# Shaping a nanobody against a RelE/ParE family toxin

The target was a type II toxin-antitoxin system RelE/ParE family toxin from Actinomycetota.

Target sequence: MNPTDVELHDEIEAWLSRLGQRDWDRVAVIIDRLATSGAAVRMPLSRSLGDGLFELRFTLRQTARRITYRFTKDGRIVLLTTFRKQRGNERHEVARAKRVAAQCAIEYP

Starting nanobody: QVQLQESGGGLVQPGGSLRLSCAASGFTFRRYFMSWVRQAPEKGLEWVSTISSKSLIIYYKDSVKGRFTVSRDNAKNTLYLQMNSLKPEDAAQYYCARVTGLAEARGVPDNILRGQGTQVTVSS

In silico complex, binder last:
Amino acid sequence: MNPTDVELHDEIEAWLSRLGQRDWDRVAVIIDRLATSGAAVRMPLSRSLGDGLFELRFTLRQTARRITYRFTKDGRIVLLTTFRKQRGNERHEVARAKRVAAQCAIEYP
Amino acid sequence: QVQLQESGGGLVQPGGSLRLSCAASGFTFRRYFMSWVRQAPEKGLEWVSTISSKSLIIYYKDSVKGRFTVSRDNAKNTLYLQMNSLKPEDAAQYYCARVTGLAEARGVPDNILRGQGTQVTVSS
């Protein structure tokens, strides 16, 4: 619950801006839980994707939702990409998240 | 050291306008949601408005919606509140605040980090 520890990449803020109020409230609680728990967040809410990349896992309006994130060297959390889990799309989305994470690490090691 | 400095308050007649500013330093302003809160004499803090890091998400308390406009200039580390059609019930000390959690984006943050505030007085 320390927002100084969480940064929203452009994709995440844009996605949040499109949520209705009820969806916003649910997603905000999940992000705040990550912010207060940091590395202590575990399955089923969080899964490691390798290479320092993680994903938050939750259901939103009966649809499986993922938000990928990483830790900076100074312990901040950066939320990077989001996607709806669908059959066959997870490998592509993880690869995309790794590319976004690599660009983010240049700007925010 | 995190610092917030509010300015731009004053005395106006009902229906008048004021523009408040909040200068931020000591943190990476562009990464945070920011809020305006206010406190009338002998009352608690009341949430007014919140704006996201990139201004894509903006919320207002119902009673000020349509009259107040929050904005920010991330290059200048400055938050603004344009207040139009001011009413006596808007009279208060106004503070900017860094949002401490997204679930609190439409409320007064716990352990609010704020400046000294700027006084808005509305009198006929």

All structures and effects described here were computed, not measured in experiments.

## CDR1 and the start of CDR3

Our model suggested that R31N/F33R severely hindered recognition of the target. In the starting nanobody, R31 formed a salt bridge with target E7 and rested on target Y108, while F33 lay against target L8 and W24. The mutant had no reliable binding pose. Removing a charge pair and pushing arginine into a hydrophobic patch could each have contributed.

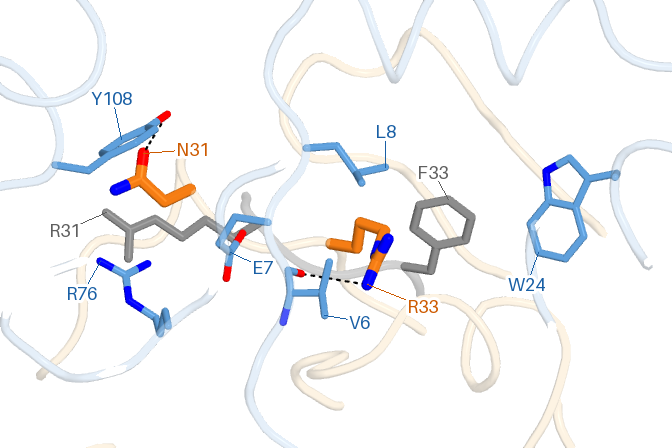
R31N/F33R near target E7, L8 and W24, with old side chains in gray, new ones in orange and target residues in blue. Each close-up shows one of several predicted models, with close polar atoms joined by dashes; the description keeps to bonds found in a majority of the models.

The predicted effect of V99E/G101N on binding was roughly neutral. In CDR3, neither valine nor glutamate at position 99 made lasting contact with the target, and asparagine at 101 only grazed target D32, as glycine had. The starting design remained the best so far.

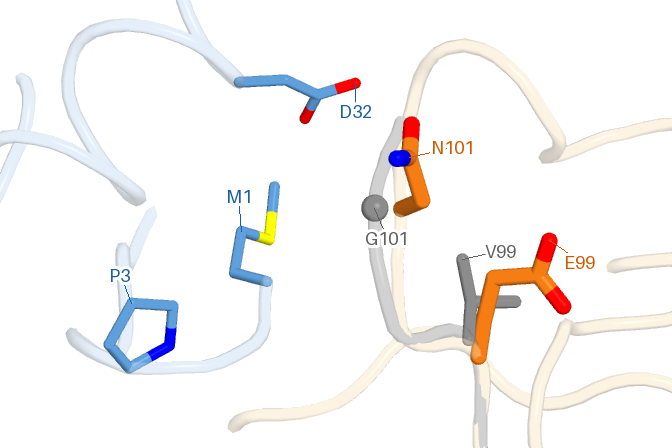
V99E/G101N beside target M1, P3 and D32.

Here's what R31Q/F33W did to this binder: it sharply lowered predicted affinity, leaving no convincing pose. Glutamine lacked the charge to pair with target E7. Tryptophan kept position 33 aromatic but may have been too large beside target L8 and W24.

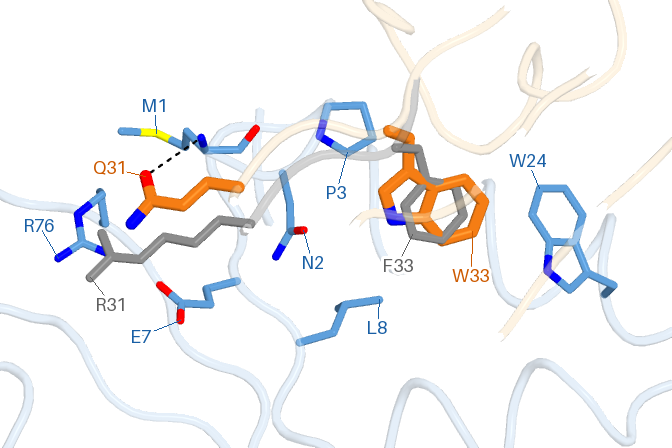
R31Q/F33W with target E7, L8, W24 and R76.

For R30L/G101L, the predicted consequence for complex formation was a gain. Binder R30 had only brushed target E107 and Y108, and L30 made no persistent contact. L101, however, settled against target D32, which glycine had hardly reached. That added packing was a plausible explanation, although neither mutation was tested alone. Both were carried forward in the new best design so far.

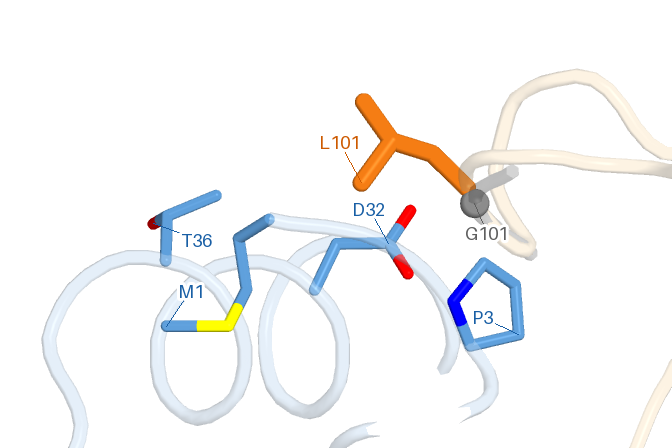
G101L among target M1, P3, D32 and T36.

## CDR2 and its flanking loops

The Y32F/S52M mutant was expected to lose much of that design's affinity. Binder Y32 had hydrogen-bonded to target T4, and binder S52 to target E13. Both bonds vanished with the hydroxyl groups: F32 leaned on target D5 instead, and M52 on target W24. Binder K54 also lost its hydrogen bond to the backbone of target L8. The new packing apparently could not replace these polar contacts.

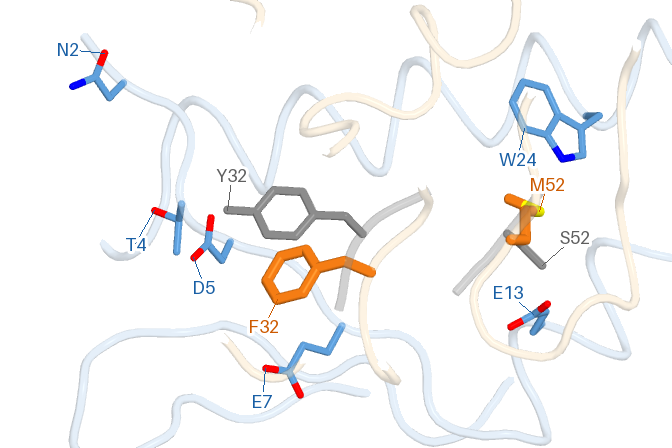
Y32F/S52M near target T4, D5, E13 and W24.

Our model suggested that S55G/R106E greatly weakened recognition, and no dependable pose emerged. Binder S55 had only skimmed target E13, whereas R106 in CDR3 had lain against target Q21 and hydrogen-bonded to it. Glutamate there may have been repelled by nearby target D25, and glycine may have loosened CDR2.

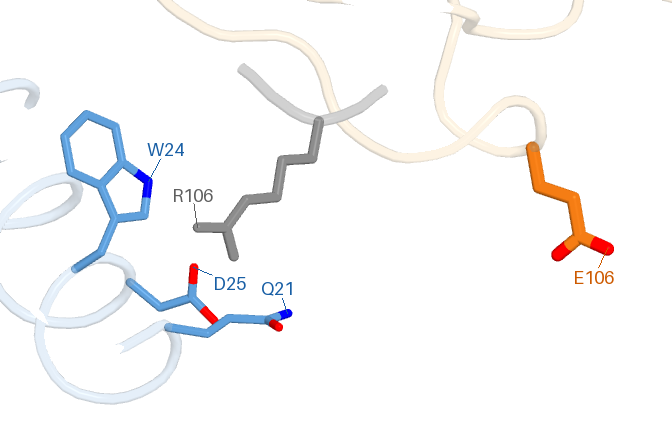
R106E beside target Q21, W24 and D25.

## CDR3 along the target helix

The computed effect of L101G/A103T on binding was detrimental. Restoring glycine gave up leucine's packing against target D32. T103 kept alanine's backbone hydrogen bond to that aspartate, added one from its side chain and touched target A28 and V29. But the pose shifted, and binder K54 lost its bond to target L8. Either the missing leucine or threonine's branched shape could have been responsible.

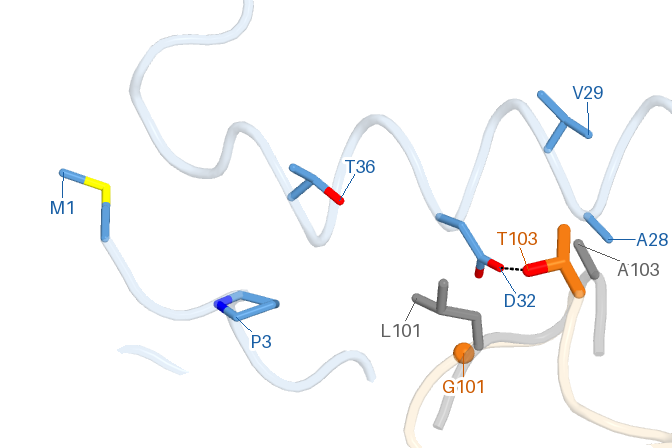
L101G/A103T with target A28, V29 and D32.

Here's what V99N/A105Y did: it lowered modelled affinity. Position 99 still had no steady target contact. Binder A105 had scarcely reached target W24, while Y105 pressed against it and hydrogen-bonded to target Q21, W24 and D25. Neighboring binder R106 lost its packing against Q21, perhaps through crowding, but the contacts did not clearly explain the loss.

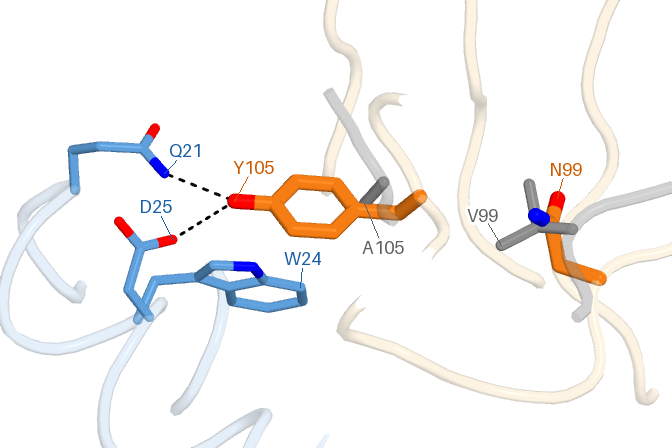
V99N/A105Y with target Q21, W24 and D25.

For S53T/A103F, the predicted consequence was a large loss, with no trustworthy pose. Binder S53 had sat at the edge of target E13, and A103 had bonded to target D32 through its backbone. So close an approach to the helix may have left no room for a phenyl ring, though T53 could also have disturbed CDR2.

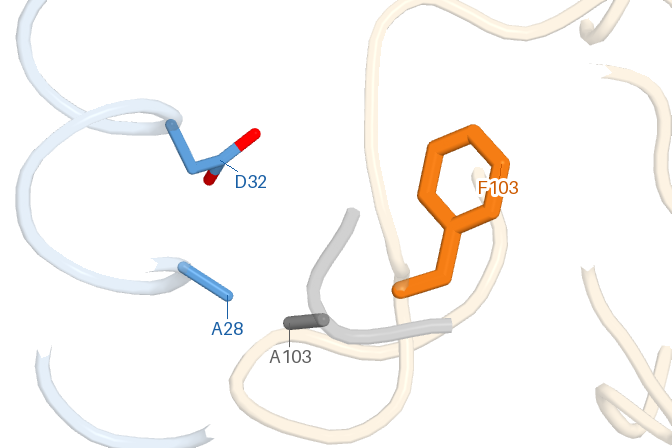
A103F beside target A28 and D32.

## Around target E13 and D32

The R31W/S53H mutant was expected to lose affinity. In the best design so far, R31 lay against the like-charged target R76. W31 instead met target E7, V78 and Y108 and formed a backbone hydrogen bond with target L8. H53 hydrogen-bonded to target E13, which serine had only grazed. However, the binder moved, separating its F33 from target W24 and breaking the bond from its K54 to L8. Those losses may have outweighed the new contacts.

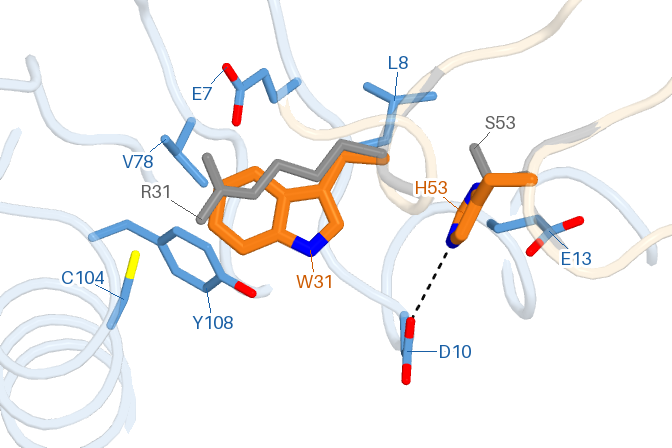
R31W/S53H among target E7, L8, E13, V78 and Y108.

Our model suggested that S52R/V99W badly impaired recognition, and it could not place the binder reliably. Arginine might seem a natural partner for target E13, but the small S52 already reached that glutamate, so a long side chain may not have fitted. Tryptophan at 99, a position without steady target contact, could also have distorted CDR3.

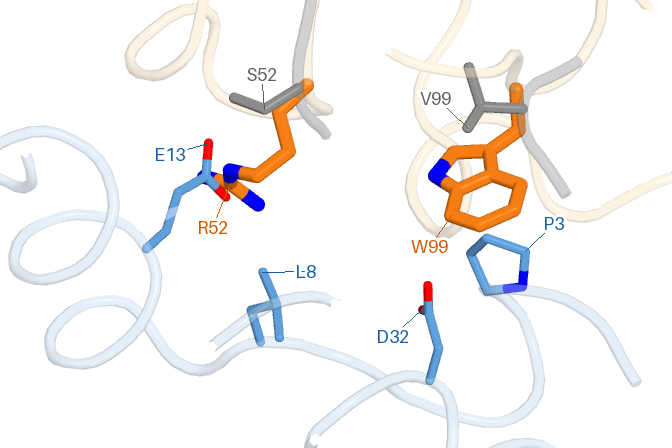
S52R/V99W with target P3, L8, E13 and D32.

The predicted effect of L102D/R106L was strongly detrimental, again with no credible pose. Binder L102 had nestled against target A28 and I31, a nonpolar surface poorly suited to aspartate. Leucine at 106 could not reproduce arginine's hydrogen bond to target Q21. Either mismatch might have caused the loss.

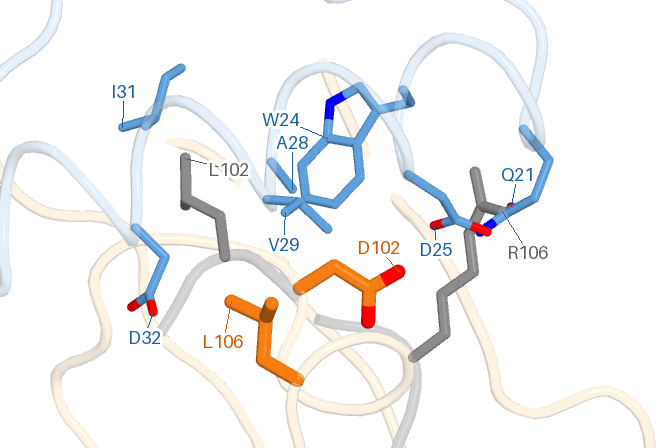
L102D/R106L near target Q21, D25, A28 and I31.

Here's what L56W/A103S did to the binder: it raised predicted affinity. W56 kept leucine's contacts with target E13 and A14, including the backbone hydrogen bond to E13, and its broad ring also reached target D10. S103 kept the backbone bond to target D32 and added one through its hydroxyl, as threonine had, but with less bulk. Both may have helped, and they joined R30L/G101L in the best design so far.

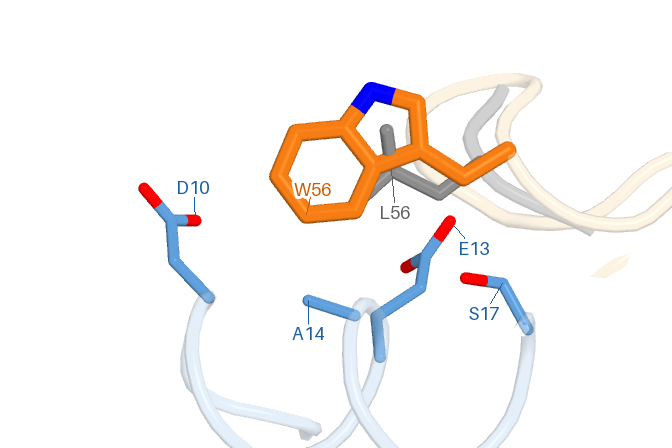
L56W beside target D10, E13, A14 and S17.

## The Q21, W24 and D25 patch on the target

The A105D/R106L mutant was expected to lose a great deal of affinity. By now, binder A105 rested on target W24, and R106 formed a salt bridge with target D25 alongside its bond to target Q21. The mutant adopted a different pose, with D105 against target V29 and L106 against target D32, and binder R31 lost its salt bridge to target E7. Making the loop more negative probably suited this acidic helix poorly.

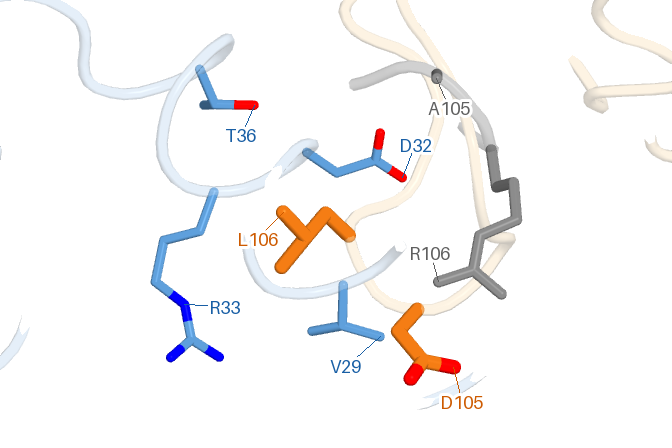
A105D/R106L with target V29, D32, R33 and T36.

Our model suggested that S55E/A105V enhanced recognition. E55 made a backbone hydrogen bond to target E13, which serine had only brushed, so its charge had no obvious role. V105 kept alanine's contact with target W24 while offering more hydrophobic surface. W24 also gained packing from binder I57 and a hydrogen bond from the backbone of binder L102, suggesting a snugger fit around its ring. Both mutations were added to the best design so far.

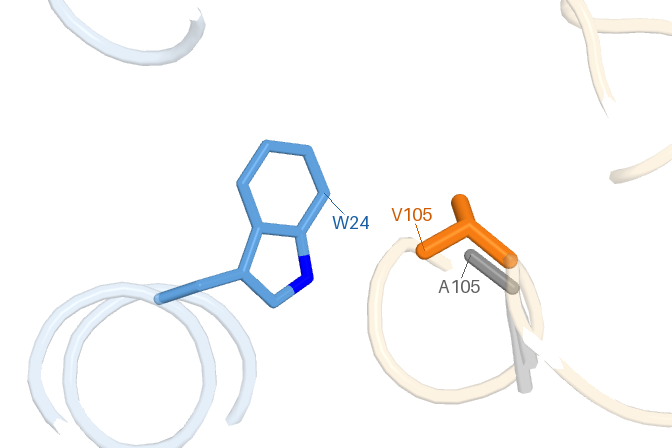
A105V next to target W24.

The computed effect of S52D/R106A on binding was severely detrimental. Binder S52 had hydrogen-bonded to target E13, whereas D52 placed a like charge beside it. A106 gave up arginine's contact with target Q21 and salt bridge with target D25, and touched target A28 and V29 in a shifted pose. Both mutations plausibly worsened the charge match, and neither was kept.

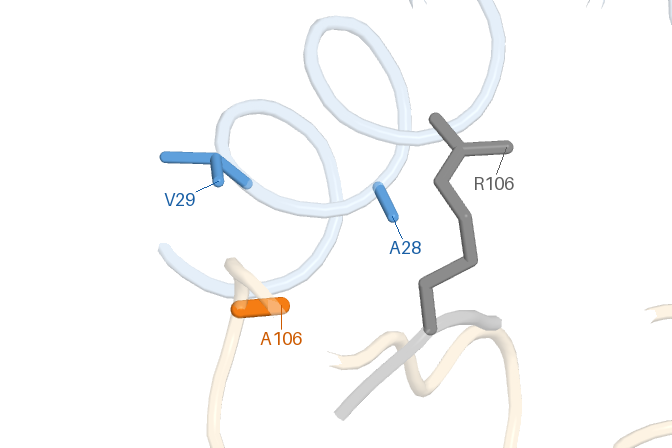
R106A near target A28 and V29.

## What this target wants from a binder

The best design overall carried R30L/S55E/L56W/G101L/A103S/A105V. It was predicted to bind far better than the starting nanobody, with a confidently modelled interface.

Final sequence: QVQLQESGGGLVQPGGSLRLSCAASGFTFLRYFMSWVRQAPEKGLEWVSTISSKEWIIYYKDSVKGRFTVSRDNAKNTLYLQMNSLKPEDAAQYYCARVTLLSEVRGVPDNILRGQGTQVTVSS

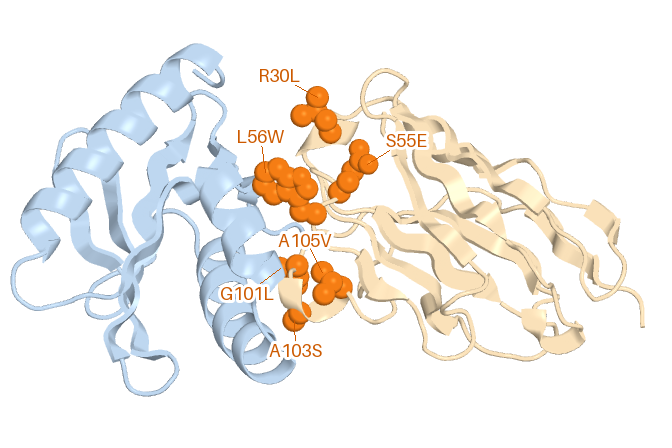
The final complex, with the target in pale blue, the binder in pale orange and the side chains that differ from the start as orange spheres.

The predictions favored a CDR2 built around target E13: a small serine at binder position 52, backbone hydrogen bonds from positions 54 to 56, K54 paired with target D10, and a broad aromatic at 56. Binder F33, I57, L102 and V105 supplied a hydrophobic surround for target W24, with L102 also covering target A28 and I31. At target D32, the favored combination was leucine at binder position 101 and a small hydroxyl side chain at 103. Binder R31 and R106 formed salt bridges with target E7 and D25, respectively, and binder Y32 hydrogen-bonded to target D5.

The predictions disfavored mutants that replaced either of those arginines or F33, put bulk or negative charge at 52, placed aspartate at 102 or 105, or went larger than serine at 103. Because mutations came in pairs, each of these preferences is an inference. Extra local contacts were not enough on their own: the favored designs added them while keeping the overall binding pose.